# Designing an antibody against a bacterial carrier domain

Let's begin with the surface. The antibody covers a patch of the target where helices meet the loops that join them. Leucines and a valine give it greasy ground, while acidic side chains and serines give it a polar edge. A good binder has to satisfy both.

The target is a carrier domain-containing protein from Actinomycetes, and carrier domains ferry covalently attached intermediates between enzymes. The binder is an antibody Fv, one heavy-chain and one light-chain variable domain. Everything here is computational: the complexes are models, the effects on binding are predicted from them, and nothing has been measured.

Target sequence: MITETAFIQIVRDELALPLAETDLENDFDKVVSWDSLHLLRLIAAVEKETGKRVSVGKLLSERSLRGIYTLLAA

Starting design: VH: EVQLVESGGGLIQPGGSLRLSCAASGLTVSGNEMSWVRQAPGKGLEWVSVIGRSGSTLYADSVKGRFTISRDNSKNTLYLQMNSLRAEDTAVYYCARNYLHLDSWGQGTLVTVSS VL: DIQMTQSPSSLSASVGDRVTITCQASQDTVSIFNWYQQKPGKAPKLLIYDASKLHTGVPSRFSGSGSGTDFTFTISSLQPEDIATYYCQQSNEYGMTFGQGTRLEIK

Modelled complex:
Amino acid sequence: MITETAFIQIVRDELALPLAETDLENDFDKVVSWDSLHLLRLIAAVEKETGKRVSVGKLLSERSLRGIYTLLAA
Amino acid sequence: EVQLVESGGGLIQPGGSLRLSCAASGLTVSGNEMSWVRQAPGKGLEWVSVIGRSGSTLYADSVKGRFTISRDNSKNTLYLQMNSLRAEDTAVYYCARNYLHLDSWGQGTLVTVSS
Amino acid sequence: DIQMTQSPSSLSASVGDRVTITCQASQDTVSIFNWYQQKPGKAPKLLIYDASKLHTGVPSRFSGSGSGTDFTFTISSLQPEDIATYYCQQSNEYGMTFGQGTRLEIK
Repeated sequence: MITETAFIQIVRDELALPLAETDLENDFDKVVSWDSLHLLRLIAAVEKETGKRVSVGKLLSERSLRGIYTLLAA
Repeated sequence: EVQLVESGGGLIQPGGSLRLSCAASGLTVSGNEMSWVRQAPGKGLEWVSVIGRSGSTLYADSVKGRFTISRDNSKNTLYLQMNSLRAEDTAVYYCARNYLHLDSWGQGTLVTVSS
Repeated sequence: DIQMTQSPSSLSASVGDRVTITCQASQDTVSIFNWYQQKPGKAPKLLIYDASKLHTGVPSRFSGSGSGTDFTFTISSLQPEDIATYYCQQSNEYGMTFGQGTRLEIK
């Protein structure tokens, strides 16, 4: 199970995104630099850290980084 | 309704340069990921490039270093600058919306690279 | 570098037939998988995204399934307007790749 701290570090390090703590709750439309390449790179990094395959399809409906983290931590 | 209209195709010699345009309506180019896909006559589809909402880009290996995807948000237009053209670049070039799946396509513009 | 291989390359079937096309990825690195239809002289159209989800306005006779490296596209009852070439396509963090296409003809 990935922790919130580890998840935040992956977003900052692997995606080169300047992440404020409030950005986890923001709708992706408010995160001007977010796109599907960021999602795919995030998934690849999480798979490397956890050793578990991640379904892109389930994550496509999530509108925030909080939502993505919640699915990954379940 | 989303409409994508490509232009700028034509006949060019090997080694030449050409810039394709894709005029969009019903969506904003800046608010969407936008891709170029090409199809050589009688052949299958080949992805060329994508530009994301952030402005980050990705290219197929066959065009990397020769082609540049860009956009002009004030004109709502996507571009593909093609340099050092080769005969194998001959194709119909489509612009399309998105990257994960291409859910809107233009009609295409033909680029012929021939000596 | 992921390759997508469709089978068959072409097929001929009668109206009302069940048609099946398969697509195999060379590596288990597909992040999302889709199917397109291209009629002669026209741009491709998205039919199915994320392996099995129908794109808006696509008739229910079209369906898709599969995961990992093996994906299947089905037309449950072939119609005359289904004459086209069908393409599978994957996207991952390195790029997008299409299969070579399957030409579908109607007898």

Numbering simply runs along each chain from its first residue.

In the starting model, heavy-chain E33 hydrogen-bonds to target S36 but sits close to target D35, which carries the same charge. Heavy-chain L58, Y99 and L100 lie over the leucines, and light-chain E93 rests on L40, R41 and A44. Light-chain D28 forms a salt bridge with target R53. Each candidate below changes the best design so far, so try to guess each result before I give it.

## 1. Light-chain T29D

Light-chain T29, in CDR-L1, only grazes target R53. The swap puts an acid near that basic residue.

T29D appears to have essentially no effect on predicted binding to the target, so the starting design stays in place. The new aspartate makes no steady contact with the target. Opposite charges attract, but here the model shows no salt bridge from this position.

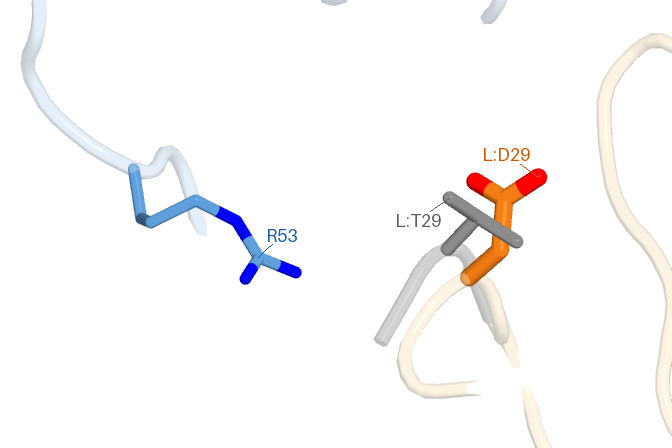
Close-up of light-chain T29D, with the old side chain in gray, the new one in orange and target residue R53 in blue. Only one of the repeated predictions is pictured each time, with dashes for its possible hydrogen bonds; the text counts only contacts that most of the models share.

## 2. Heavy-chain G52L + light-chain E93L

Heavy-chain G52, in CDR-H2, just brushes target D35. Light-chain E93, in CDR-L3, lies against L40, R41 and A44. Both become leucine.

With G52L + E93L in place, the binder is predicted to outperform the best design so far, and both swaps carry forward. Heavy-chain L52 now packs against D35 and L37, and light-chain L93 covers L37, L40 and R41. Elsewhere, heavy-chain Y99 loses its packing on L37 and L40. A likely reason for the gain is that greasy side chains suit the target's leucines, but the swaps arrive together, so neither can claim the credit.

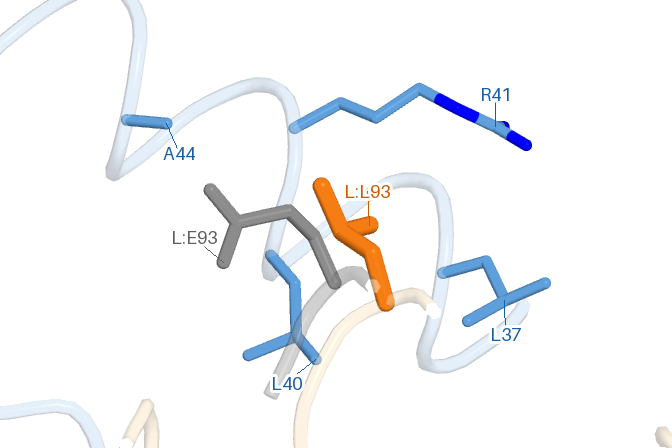
Close-up of light-chain E93L, with target residues L37, L40, R41 and A44.

## 3. Heavy-chain L100Y + light-chain L93I

Heavy-chain L100, in CDR-H3, packs on target S36 and L40. Light-chain L93 is the leucine we have just met, over L37, L40 and R41.

L100Y + L93I leaves the binder a far weaker binder, by prediction, and neither swap is kept. Yet Y100 keeps the old contacts, adds L60, and hydrogen-bonds to the backbone of S36. I93 lets go of L37, while light-chain Y49 and D50 lose contacts with L60, S55 and G57. Perhaps the bulkier tyrosine disturbs its surroundings, but the pair doesn't let us separate the two effects.

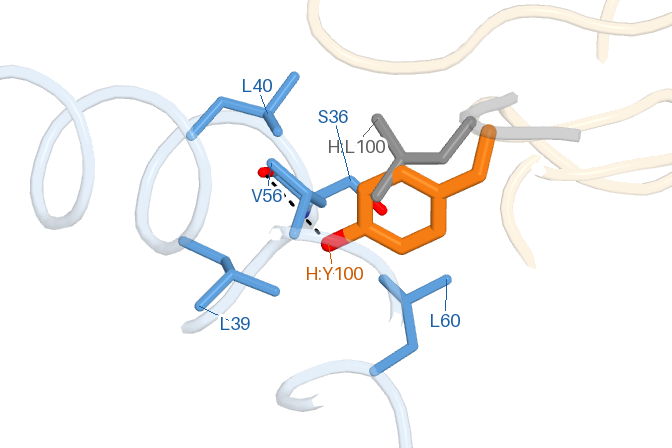
Close-up of heavy-chain L100Y, with target residues S36, L39, L40, V56 and L60.

## 4. Light-chain I32N

Light-chain I32, in CDR-L1, packs on target V56. Asparagine is similar in size but polar.

The predicted effect of I32N on binding is detrimental, and isoleucine stays. N32 barely meets V56, and light-chain Y49 loses its packing on L60. Light-chain D28 does regain its salt bridge with target R53, but that doesn't rescue the candidate. The simplest inference is that a polar side chain is a poor partner for a valine.

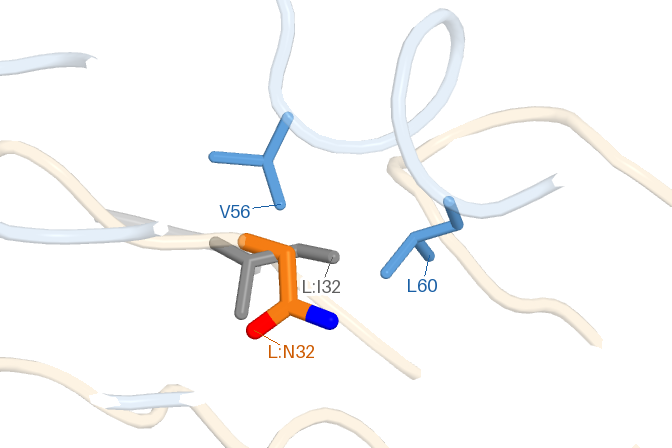
Close-up of light-chain I32N, with target residues V56 and L60.

## 5. Heavy-chain E33Q + heavy-chain H101M

In the best design so far, heavy-chain E33, in CDR-H1, packs on target S36 and hydrogen-bonds both to it and to its backbone. Heavy-chain H101, in CDR-H3, lightly touches L60.

E33Q + H101M against the target: unfavorable, according to the prediction, so both original residues remain. Q33 keeps the bonds to S36 and also packs on D35, and M101 touches L60 as lightly as histidine did. On the light chain, Y49 loses L60 and L93 loses L37. The direct contacts don't explain the result, and the pairing leaves open which swap is responsible.

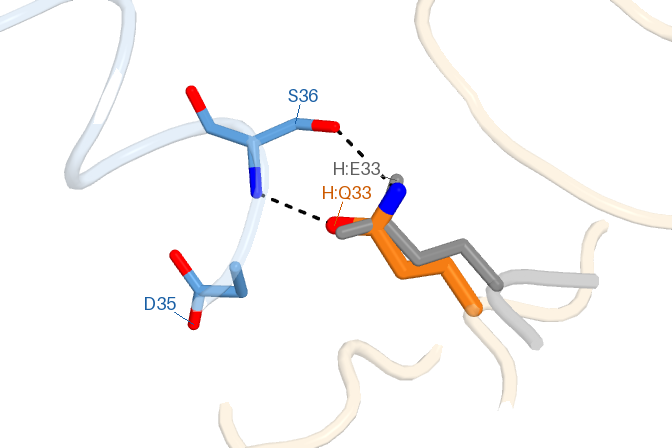
Close-up of heavy-chain E33Q, with target residues D35 and S36.

## 6. Heavy-chain L52K

Back to heavy-chain L52, which packs on target D35 and L37. Lysine is long too, but it carries a positive charge.

L52K appears to impair predicted binding to the target, so leucine stays. K52 still packs on D35 but no longer on L37. Its neighbors suffer as well: heavy-chain S54 loses its contacts with S33 and D35, and L58 loses L37. The likely cost is the greasy contact with L37, and being near an acid doesn't make up for it.

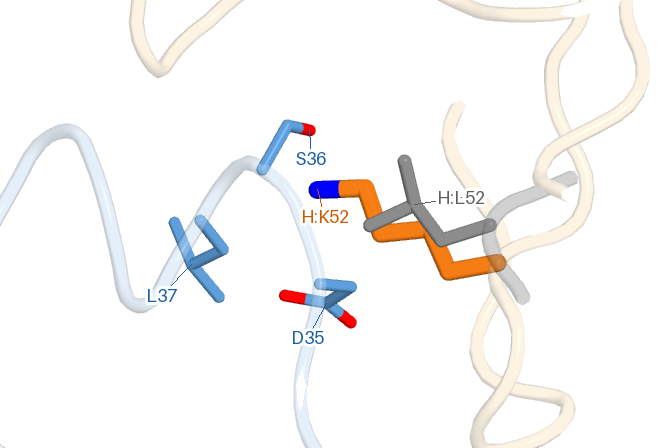
Close-up of heavy-chain L52K, with target residues D35, S36 and L37.

## 7. Heavy-chain Y99F

Heavy-chain Y99, in CDR-H3, now touches target S36 and L37 only lightly. The swap removes its hydroxyl and keeps the aromatic ring.

With Y99F in place, the binder is predicted to match the best design so far, which therefore stands. F99 makes the same light contacts, although light-chain Y49 and L93 lose some packing. Since Y99 has no recorded hydrogen bond to the target, its hydroxyl probably matters little here.

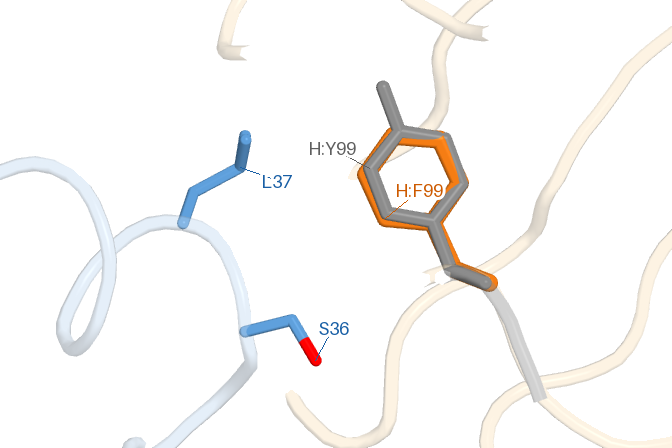
Close-up of heavy-chain Y99F, with target residues S36 and L37.

## 8. Heavy-chain R53I

Heavy-chain R53, in CDR-H2, is not to be confused with the target's own R53. It hydrogen-bonds to the target backbone at F28, V31 and W34. Isoleucine can't make those side-chain bonds.

R53I leaves the binder an equally good binder, or close to it, by prediction, and arginine stays. I53 packs on S33 and D35 instead, and its backbone hydrogen-bonds to D35. The inference is one of exchange: new packing and a backbone bond may offset the lost polar contacts.

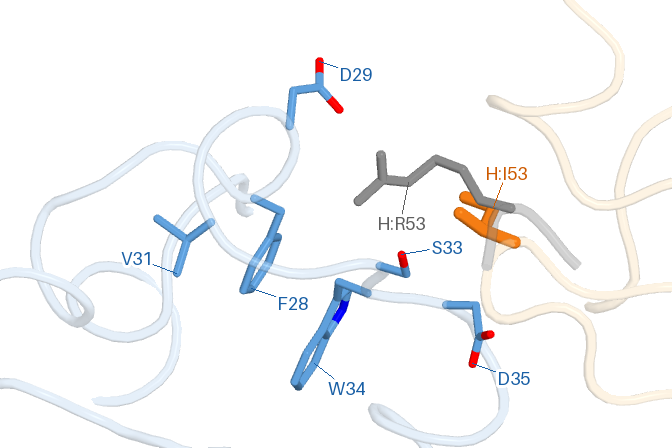
Close-up of heavy-chain R53I, with target residues F28, D29, V31, S33, W34 and D35.

## 9. Heavy-chain E33Y + heavy-chain R53Y

Here both polar anchors change at once. Heavy-chain E33 holds target S36, and heavy-chain R53 holds the backbone at F28, V31 and W34. Each becomes tyrosine.

The predicted effect of E33Y + R53Y on binding is strongly detrimental, and both swaps are dropped. The model doesn't place either tyrosine reliably, so there are no new contacts to interpret. Losing both charged side chains together may be the problem, but the blame can't be divided between them.

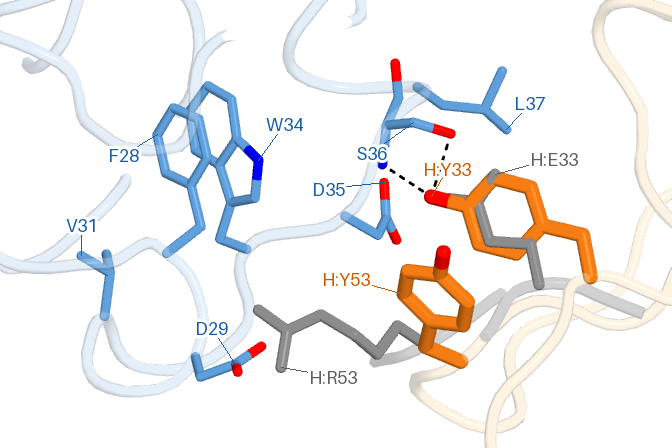
Close-up of heavy-chain E33Y and R53Y, with target residues F28, D29, V31, W34, D35, S36 and L37.

## 10. Heavy-chain S56A

Heavy-chain S56, in CDR-H2, sits at the margin and just reaches target D35. Alanine removes its hydroxyl.

S56A against the target: almost no effect, as predicted, and serine remains. A56 grazes D35 just as serine did. With so little contact to begin with, the hydroxyl likely has little to contribute.

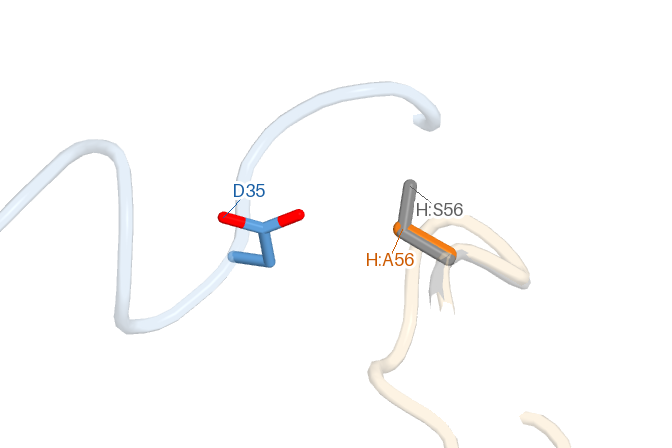
Close-up of heavy-chain S56A, with target residue D35.

## 11. Light-chain N92Y

Light-chain N92, in CDR-L3, lightly touches target L37 and L40. Tyrosine brings a large aromatic ring.

N92Y appears to impair predicted binding to the target, and asparagine stays. Y92 does pack on L40, but the whole binding pose shifts. Light-chain S31 loses L40, I32 trades V56 for L60, and Y49 loses L60. The added bulk probably forces this rearrangement, so one better contact comes at its neighbors' expense.

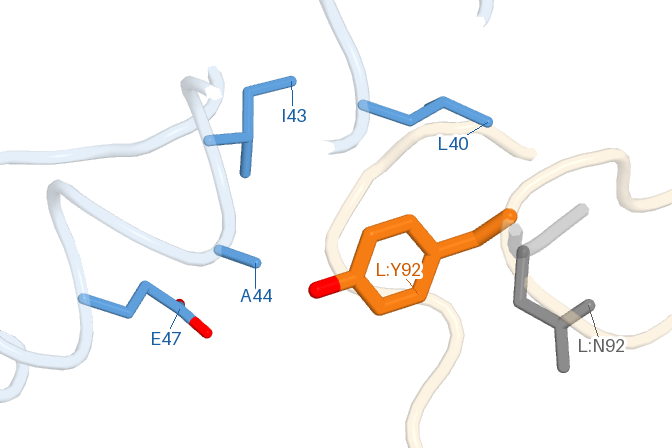
Close-up of light-chain N92Y, with target residues L40, I43, A44 and E47.

## 12. Heavy-chain E33D

We return to heavy-chain E33, which packs on target S36 and hydrogen-bonds to it and its backbone. Aspartate keeps the charge on a shorter side chain.

With E33D in place, the binder is predicted to outperform the best design so far, and the swap carries forward. D33 keeps the hydrogen bonds to S36 and loses the packing. The contacts alone don't account for the gain. Perhaps the smaller acid simply fits better.

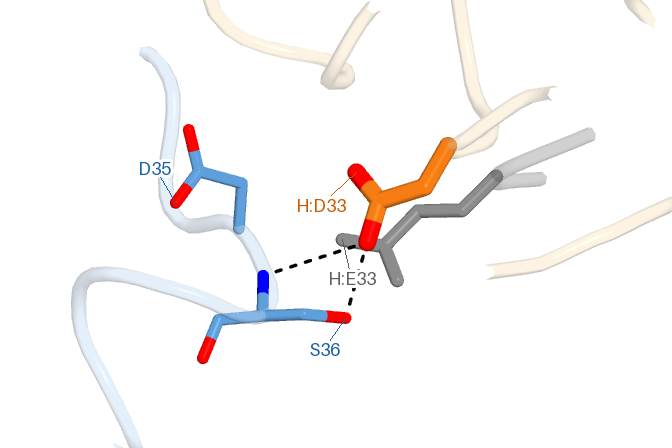
Close-up of heavy-chain E33D, with target residues D35 and S36.

## 13. Heavy-chain G31R

Heavy-chain G31, in CDR-H1, makes no steady contact with the target. Arginine adds a long, positively charged side chain.

G31R leaves the binder a stronger binder, by prediction, and joins the best design so far. R31 packs on target D29 and forms a salt bridge with it, while heavy-chain R53 gains packing on W34. Opposite charges offer a natural explanation.

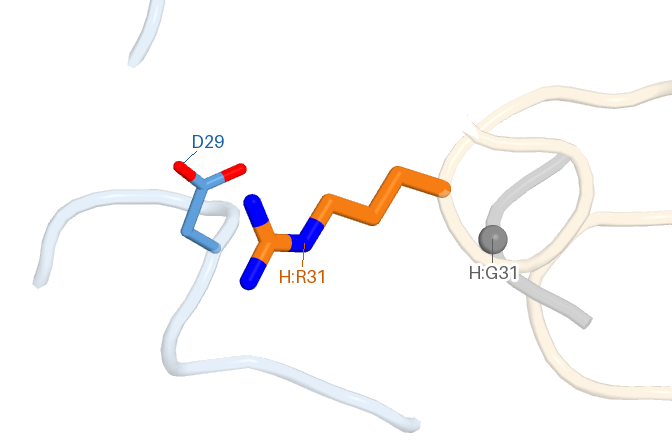
Close-up of heavy-chain G31R, with target residue D29.

## 14. Heavy-chain H101P

Heavy-chain H101 now packs on target L60. Proline is smaller and more rigid.

The predicted effect of H101P on binding is strongly detrimental, and histidine stays. P101 hardly reaches L60. Heavy-chain R53 gains a salt bridge with D29 and Y99 packs on S36, yet neither compensates. Proline's smaller side chain probably costs contact, and its rigidity may also strain the loop.

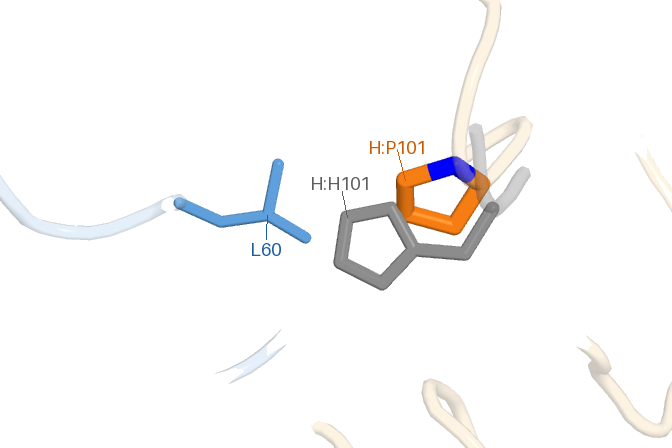
Close-up of heavy-chain H101P, with target residue L60.

## 15. Light-chain K53L

Light-chain K53, in CDR-L2, hydrogen-bonds to target S55 and packs on G57 and K58. Leucine can't form that side-chain bond.

K53L against the target: close to no effect, as predicted, and lysine stays. L53 keeps only the packing on G57. Light-chain V30 gains contact with L40 and I43, while heavy-chain D33 loses its bond to the backbone of S36. Gains and losses may roughly cancel.

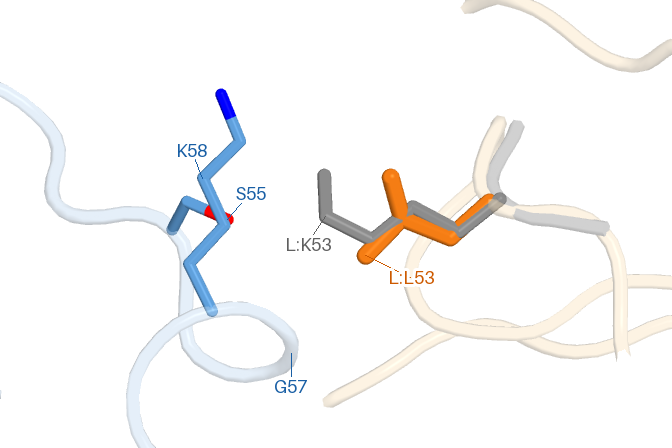
Close-up of light-chain K53L, with target residues S55, G57 and K58.

## The design we end with

The overall best is the candidate with G31R, the fourth swap retained. It carries heavy-chain G31R, E33D and G52L and light-chain E93L, and it is predicted to bind far better than the starting design.

Final design: VH: EVQLVESGGGLIQPGGSLRLSCAASGLTVSRNDMSWVRQAPGKGLEWVSVILRSGSTLYADSVKGRFTISRDNSKNTLYLQMNSLRAEDTAVYYCARNYLHLDSWGQGTLVTVSS VL: DIQMTQSPSSLSASVGDRVTITCQASQDTVSIFNWYQQKPGKAPKLLIYDASKLHTGVPSRFSGSGSGTDFTFTISSLQPEDIATYYCQQSNLYGMTFGQGTRLEIK

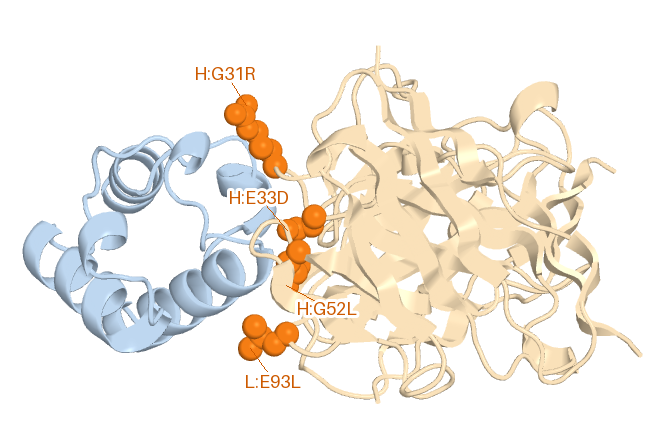
The whole final complex, with the target in pale blue, the binder in pale orange and the side chains that differ from the start as orange spheres.

## What this target wants from a binder

On the acidic edge, the predictions favor arginine at heavy-chain 31, facing target D29, and a short acid at heavy-chain 33, bonded to S36. At 33, glutamine and tyrosine both appear in weaker candidates, but each came with a second swap, so the case against them is only suggestive.

Over the leucines, the predictions favor greasy side chains. Leucine at heavy-chain 52 reaches target L37, and lysine there is predicted to be worse. Leucine at light-chain 93 looks suitable too, though it arrived alongside G52L. Heavy-chain L100 covers S36, L40 and L60, and its only replacement, tyrosine, was tested together with L93I. Light-chain I32 should stay greasy against V56.

Size and shape count as well. The predictions disfavor proline at heavy-chain 101, beside L60, and a bulky tyrosine at light-chain 92, where the pose shifts. Light-chain Y49 and D50 contact G57 and its surroundings in the final model, but no candidate changes them, so their importance is untested.

Other positions look forgiving: heavy-chain 56 and 99, light-chain 29 and 53, and heavy-chain 53, at least for isoleucine. So the predictions favor matching charge at the acidic edge, keeping grease over the leucines, and being wary of bulk or rigidity where the loops already fit.